The surface that the binder covers on its target, an actinomycete SUKH-4 immunity protein from a toxin-antitoxin system, combines the amino-terminal loop, a short strand with its adjoining loop, a helical stretch and a loop near the carboxyl terminus. The binder is a helical minibinder of 94 residues. All structures and binding outcomes described here are computational predictions, and none comes from an assay.

Target sequence: MRAMGFWGTFLVARSDRPLPELDGVRELAEHLGWHGVGRDGWQAVQLHRAPQHWQLPMTGTDGREQLLESLQSQTGWPVLAGIVAASDGAQVVGYSPRAGRWSGWLMLERLVDYLGSPYTDCLAVEEDEELPDDDEFWQDRYCEACRPLYELAPAPSIAAPRAVAWAKEAGCAPNVEAVEAALDGGDVFAEDQFFTLLTTLGLPVLTRSNSTDESS

Starting binder: MKFEELSEEELYEILSDLKEEANKLFKMIKKLKRKGELTEEAAEYLEEELEEDLEEVEELARYMKSQGIDTKIAAKVYHDYMNALRFLDYVKFR

A model of the two together, with the target as the first chain:
């Protein structure tokens, strides 16, 4: 089955060298979709069709966490990842030398339908029957679907101060209320919301690298 | 894909039609699964239909965004198609 929407991970880091040349990223060259560069050595790489544990917020997190920690160690700067599922939502994970690890969700409500769909399908719905209009019923279903997701990343109000601490270590001074709004925001596409978050954190605009062919 | 000759009203009409189709296809997946008739061939057909429509929604949403037209409805329709595809993927192996 062909996966629709964007599936993949953006890795964001500051480096004097191209990110695709760094240890850990170089080994993923066949998955490299896009390499963006900005000022002060800030860069992002898009990895698509990466190993399964890289494509989903809920699965196999150890490998990408190890890569993020390695990139932080290799560069000496904060690093950030956006793990996008079907353009509908994303997990964000950041590491910085002093503030440590933080994580958050982008567009979680759409991910709940995707990742928690067995919980929302337990109702028998006849063809002409409307879904229950009981707020308590739907809130209970939502909470059950969200529970495992919140083990991976907290809500925007909890994540935002941690993201600000990360950004300050990156040399930025974002407004915490703006960061919370970006973490709580919604775009049509989660990858677009991720880049809105990067801008809100104060990172420079990233543009496609001049090295554009698929072989290097 | 040339949406530039269409009025804003016509763009919303296309989205309305796509939303109705998403609902219809989702109901069909549920009906076929309940009846034990969601074969591999039926699932492949439904997947291709959903994927074609989703590509149109994506293109329309990007066009509307580029023109400063409100994309709230487009985002909902996009999510409806993605949700139908995820549901299909979930149930075809169960």
């Amino acid at each position: 089955m062909r996966a629709m929407g964007f599936w993949g991970t953006f890795l964001v880091a500051r480096s004097d060298r191209p990110l695709p040349e760094l240890d850990g990223v170089r080994e993923l060259a066949e998955h490299l979709g896009w390499h963006g560069v900005g000022r002060d050595g800030w860069q992002a790489v898009q990895l698509h069709r990466a190993p399964q544990h890289w494509q989903l917020p809920m699965t196999g997190t150890d490998g990408r966490e190890q890569l993020l920690e390695s990139l932080q160690s290799q560069t000496g700067w904060p690093v950030l990842a956006g793990i996008v599922a079907a353009s509908d939502g994303a997990q964000v994970v950041g590491y910085s030398p002093r503030a440590g690890r933080w994580s958050g969700w982008l567009m979680l409500e759409r991910l709940v339908d995707y990742l928690g769909s067995p919980y929302t399908d337990c109702l028998a719905v006849e063809e002409d029957e409307e879904l229950p209009d009981d707020d308590e019923f739907w809130q209970d279903r939502y909470c059950e679907a969200c529970r495992p997701l919140y083990e991976l990343a907290p809500a925007p109000s909890i994540a935002a101060p941690r993201a600000v601490a990360w950004a300050k270590e990156a040399g930025c001074a974002p407004n915490v209320e703006a960061v919370e709004a970006a973490l709580d925001g919604g775009d049509v596409f989660a990858e677009d919301q991720f880049f809105t978050l990067l801008t809100t954190l104060g990172l420079p605009v990233l543009t496609r690298s001049n090295s554009t062919d698929e072989s290097s | 894909m040339k949406f530039e000759e269409l009025s804003e009203e016509e763009l919303y009409e296309i989205l309305s039609d796509l939303k109705e189709e998403a609902n219809k296809l989702f109901k069909m997946i549920k009906k076929l699964k309940r009846k034990g008739e969601l074969t591999e061939e039926a699932a492949e057909y439904l997947e291709e239909e959903l994927e074609e429509d989703l590509e149109e929604v994506e293109e329309l949403a990007r066009y509307m965004k580029s023109q400063g037209i409100d994309t709230k409805i487009a985002a909902k329709v996009y999510h409806d198609y993605m949700n139908a595809l995820r549901f299909l993927d979930y149930v075809k192996f169960r």

At the outset, the binder's second and third helices lie against target M4, V188 and F189, with salt bridges to target R2, D88, D187 and D192. Each mutant is built on the best design so far, the incumbent, and compared with it. Mutations always refer to the binder.

Of the starting design and the E51→D + A61→F mutant, the better predicted binder is the starting design, by far. Binder E51 rests on target M4, and binder A61 on target V188 and F189. The mutant has no reliable pose. A phenyl ring may not fit where a methyl group sits, but the shortened acid could also contribute.

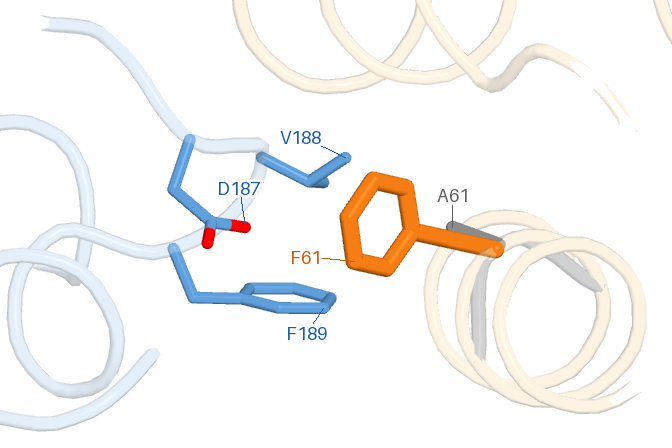
A61→F overlaid on the earlier pose near target D187, V188 and F189, with the old side chain gray, the new one orange and target residues blue. Dashes in these pictures mark polar contacts in a single prediction; the text counts only contacts that most of the models share.

Given R86→A, the mutant is expected to surpass the incumbent, and it takes its place. The arginine forms a salt bridge with target D88 and touches target Y114, whereas alanine keeps only the tyrosine contact. The bridge is evidently dispensable, perhaps because it does not repay the cost of confining a long, charged side chain.

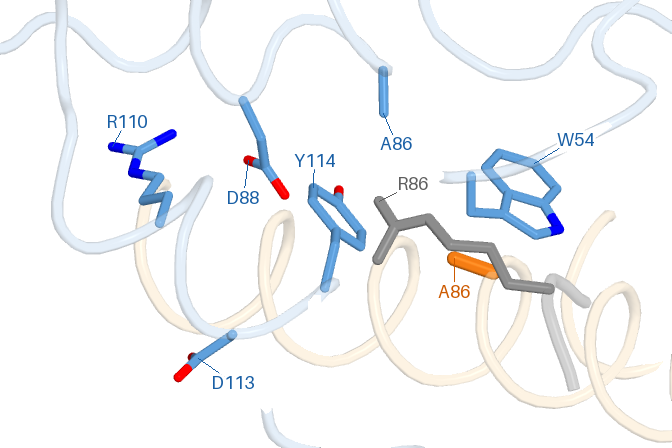
R86→A among target D88, R110, D113 and Y114.

With H79→W + M82→Y, binding is likely to be much looser, and the incumbent stays. Binder H79 now hydrogen-bonds to target D88 and D113, while binder M82 lies against target M4 and A86. No dependable pose emerges with the larger rings, which may crowd this region or disrupt the histidine's polar contacts.

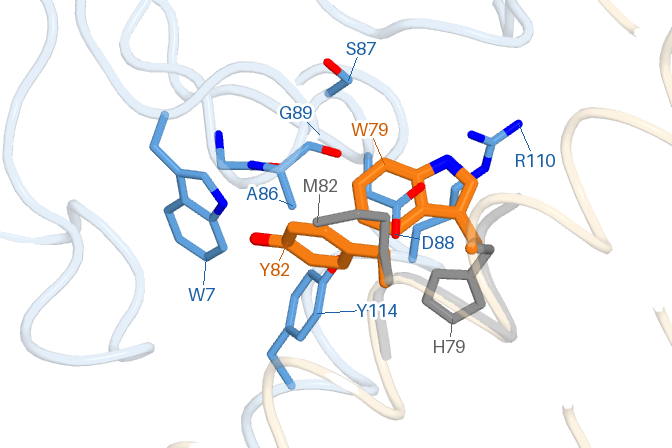
H79→W + M82→Y overlaid on the earlier pose near target A86, D88, R110 and Y114.

As for F26→H + N83→V + L85→Y, the mutant is predicted to bind far better and becomes the incumbent. The tyrosine retains leucine's contact with target M4 and adds hydrogen bonds to the backbone of target R2 and M4. The valine touches target D113 as asparagine does, and the histidine just reaches target D121. Binder Y78 meanwhile exchanges a hydrogen bond to the target A86 backbone for contact with target V188. Securing the amino-terminal loop is a plausible source of the gain, although no mutation is isolated.

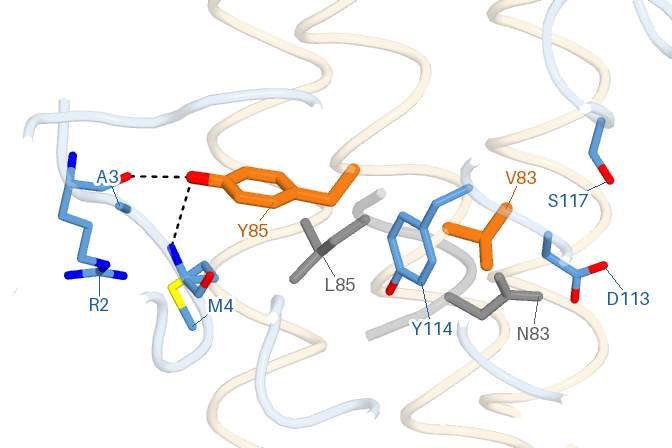
N83→V + L85→Y with target R2, M4, D113 and Y114.

The verdict on Y78→M is much poorer predicted binding. Tyrosine spans target S87, V188 and F189, while methionine reaches only the latter pair. The binder shifts, gaining a salt bridge to target E191 but losing the hydrogen bond from its Y85 to target R2. A flexible chain seems a poor substitute for a rigid ring here.

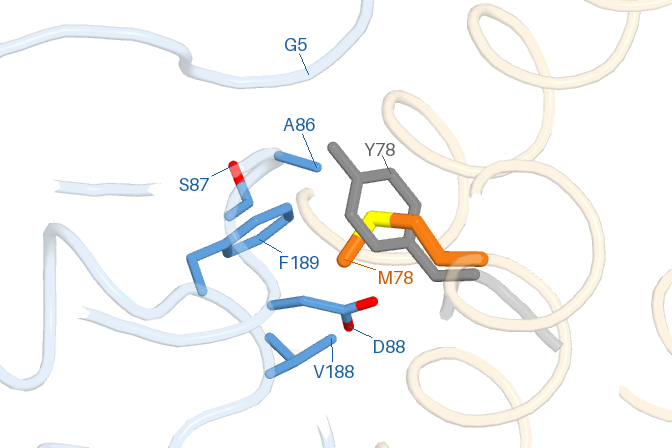
Y78→M beside target S87, V188 and F189.

When E58→P + Y78→E + K92→V is applied, the modelled association weakens sharply, leaving no credible pose. Binder E58 and Y78 both touch target F189, whereas binder K92 has no consistent contact. Proline may disrupt the second helix, and glutamate brings charge to a largely nonpolar patch, so either could be responsible.

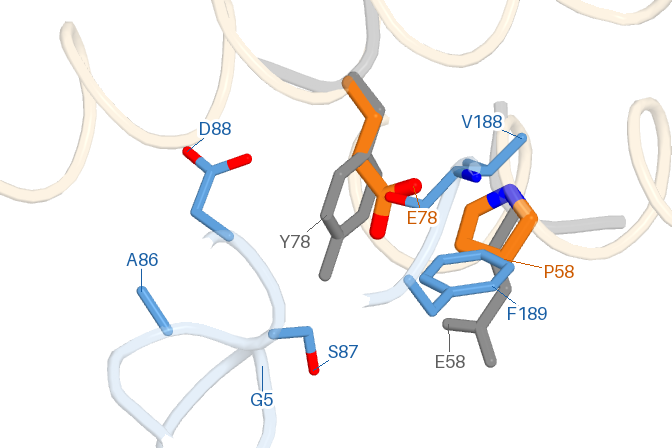
Y78→E + E58→P overlaid on the earlier pose near target S87, V188 and F189.

Between the incumbent and the L54→W mutant, the prediction strongly favors the incumbent. Tryptophan keeps leucine's contact with target M4 and extends to target G5, but binder Y78 loses touch with target V188. The added bulk may disturb the packing nearby.

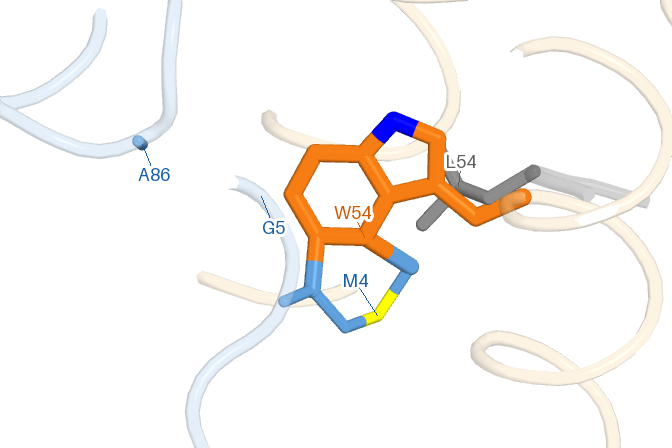
L54→W next to target M4, G5 and A86.

With R34→L, the mutant is expected to fall far short of the incumbent. The arginine, on the first helix, rests against target V125 and hydrogen-bonds to its backbone. Leucine cannot donate such a bond and merely grazes target L131, which probably accounts for the loss.

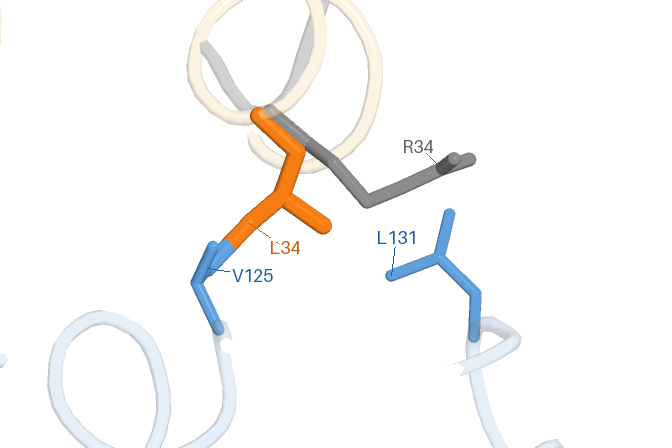
R34→L near target V125 and L131, with the old binder overlaid on the new pose.

The K30→Q + K65→A mutant likely binds much more loosely and cannot be placed with confidence. In the incumbent, binder K30 touches target V125 and pairs with target D121, and binder K65 pairs with target D187 and D192. Removing these charges together may cost the binder its hold on the acidic residues, but their separate contributions are unknown.

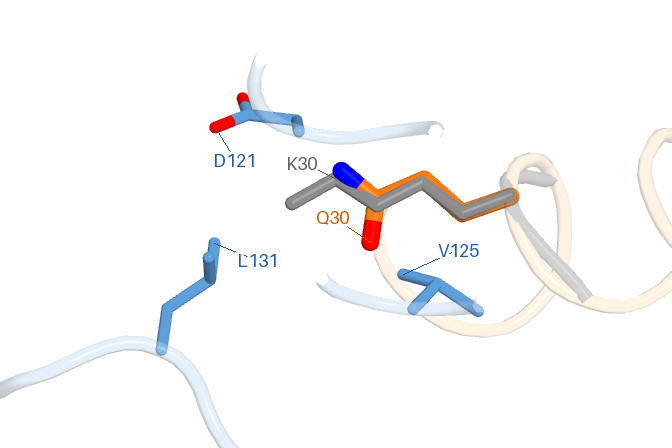
K30→Q overlaid on the earlier pose near target D121, V125 and L131.

For E58→D, the predicted result is worse binding. Both acids touch target F189, so the contacts do not explain the difference. Aspartate's shorter chain and lower helix propensity are possible causes.

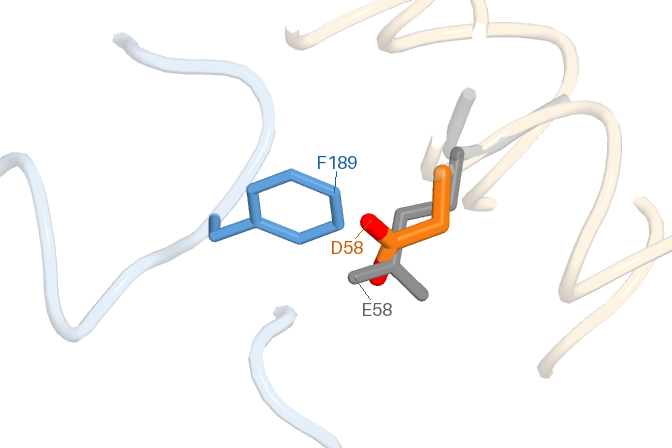
E58→D against target F189.

The net effect of M82→V is poorer computed binding. Methionine reaches target M4 and A86, while the shorter, branched valine gives up M4 and touches target A86, D88 and Y114. The binder moves, and its Y78 loses target V188 as its Y85 loses the bond to target R2. Methionine's reach seems to help seat the third helix.

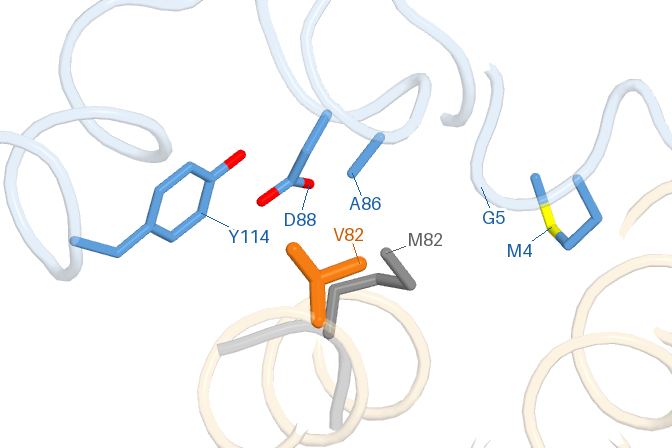
M82→V among target M4, A86, D88 and Y114.

Once A75→W + D89→Q is introduced, binding should weaken greatly, and no trustworthy pose is found. Binder A75 sits against target V188, whereas binder D89 makes no lasting contact. Crowding by tryptophan is the likelier cause, though it is not tested alone.

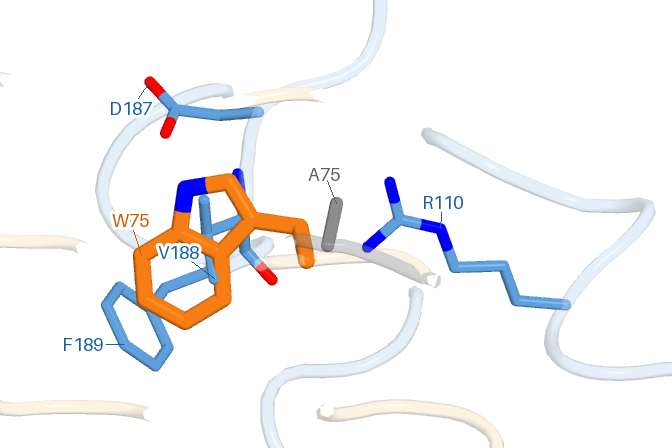
A75→W overlaid on the earlier pose near target R110, V188 and F189.

Of the incumbent and the E51→R + A75→L + Y78→A mutant, the incumbent is much the better predicted binder. Arginine replaces an acid now paired with target R2, leucine adds bulk beside target V188, and alanine removes the ring from target S87, V188 and F189. Any of these could explain why the mutant has no convincing pose.

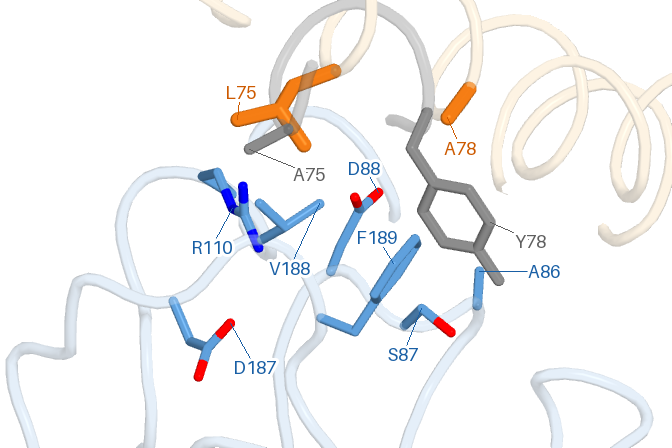
Y78→A + A75→L with target S87, V188 and F189.

Given Y78→F, the mutant is expected to outperform the incumbent, which it replaces. Phenylalanine preserves the contacts with target S87, V188 and F189, and binder M82 and A86 now reach target W7. The ring appears to be what matters, while the hydroxyl may be costly to bury without a partner.

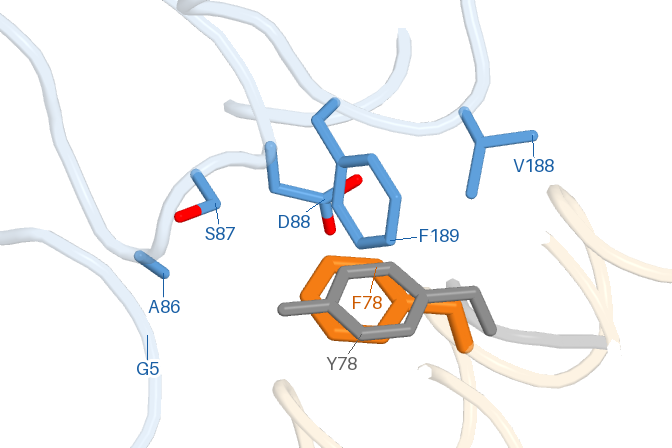
Y78→F beside target S87, V188 and F189.

With K30→M + Y90→F, binding is likely to be tighter, and this mutant becomes the incumbent. Neither original residue has a stable contact just before the change, the lysine no longer pairing with target D121. Methionine lies along target D121, A124 and V125, and phenylalanine settles against target P118, Y119, C122 and W138. Binder H26 gains a hydrogen bond to target D121, while the contacts with target W7 disappear. Broader nonpolar packing probably explains the gain, which cannot be assigned to either mutation alone.

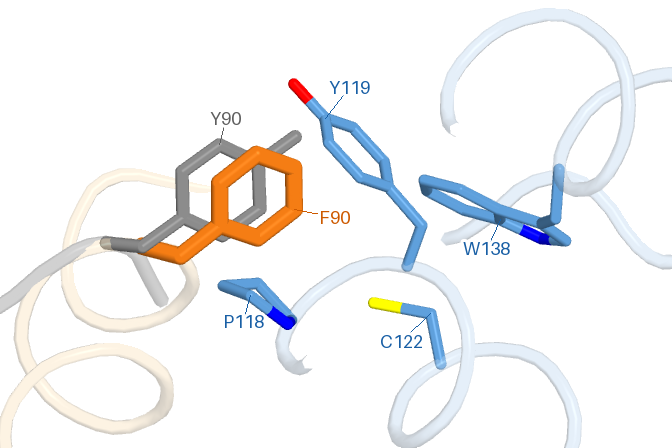
Y90→F near target P118, Y119, C122 and W138, with the old binder overlaid on the new pose.

As for F78→G, the mutant is predicted to bind far worse and has no well-defined pose. Glycine removes the ring that covers target S87, V188 and F189, and may also loosen the helix. This agrees with the other evidence that the position needs an aromatic side chain.

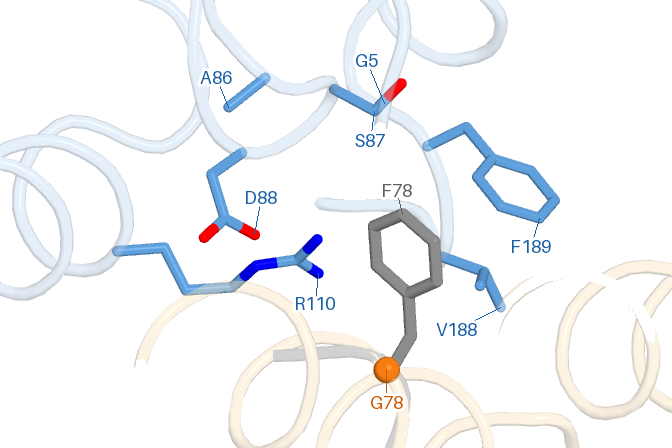
F78→G overlaid on the earlier pose near target S87, V188 and F189.

The best design overall carries F26→H + K30→M + Y78→F + N83→V + L85→Y + R86→A + Y90→F. Its interface is modelled with confidence, and it is predicted to bind far better than the starting design.

Final binder: MKFEELSEEELYEILSDLKEEANKLHKMIMKLKRKGELTEEAAEYLEEELEEDLEEVEELARYMKSQGIDTKIAAKVFHDYMVAYAFLDFVKFR

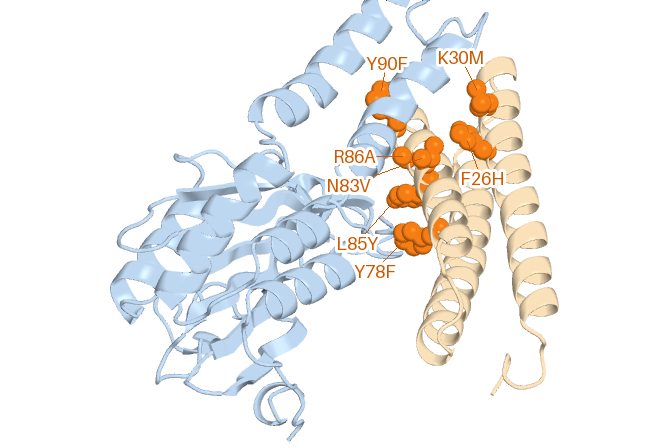
The final complex, with the target pale blue, the binder pale orange and side chains that differ from the start as orange spheres.

The predictions favor an aromatic ring at binder position 78, preferably phenylalanine, against target S87, V188 and F189, with alanines retained nearby at binder positions 61 and 75. Around target M4, they favor leucine at binder position 54, methionine at 82 and, as part of a combined change, a tyrosine at 85 that bonds to the target backbone. On the target's helical stretch, alanine is preferred to arginine at binder position 86, and methionine at 30 and phenylalanine at 90 are jointly favored.

Among the binder's polar residues, the single mutants support keeping R34 and E58. Combined mutants give weaker support to binder E51 facing target R2, binder K65 facing target D187, and binder H79 bonding to target D88 and D113. The changes to avoid are loss of the ring at binder position 78, a shorter side chain at 82, and added bulk at 54 or, less certainly, at 61, 75 and 79.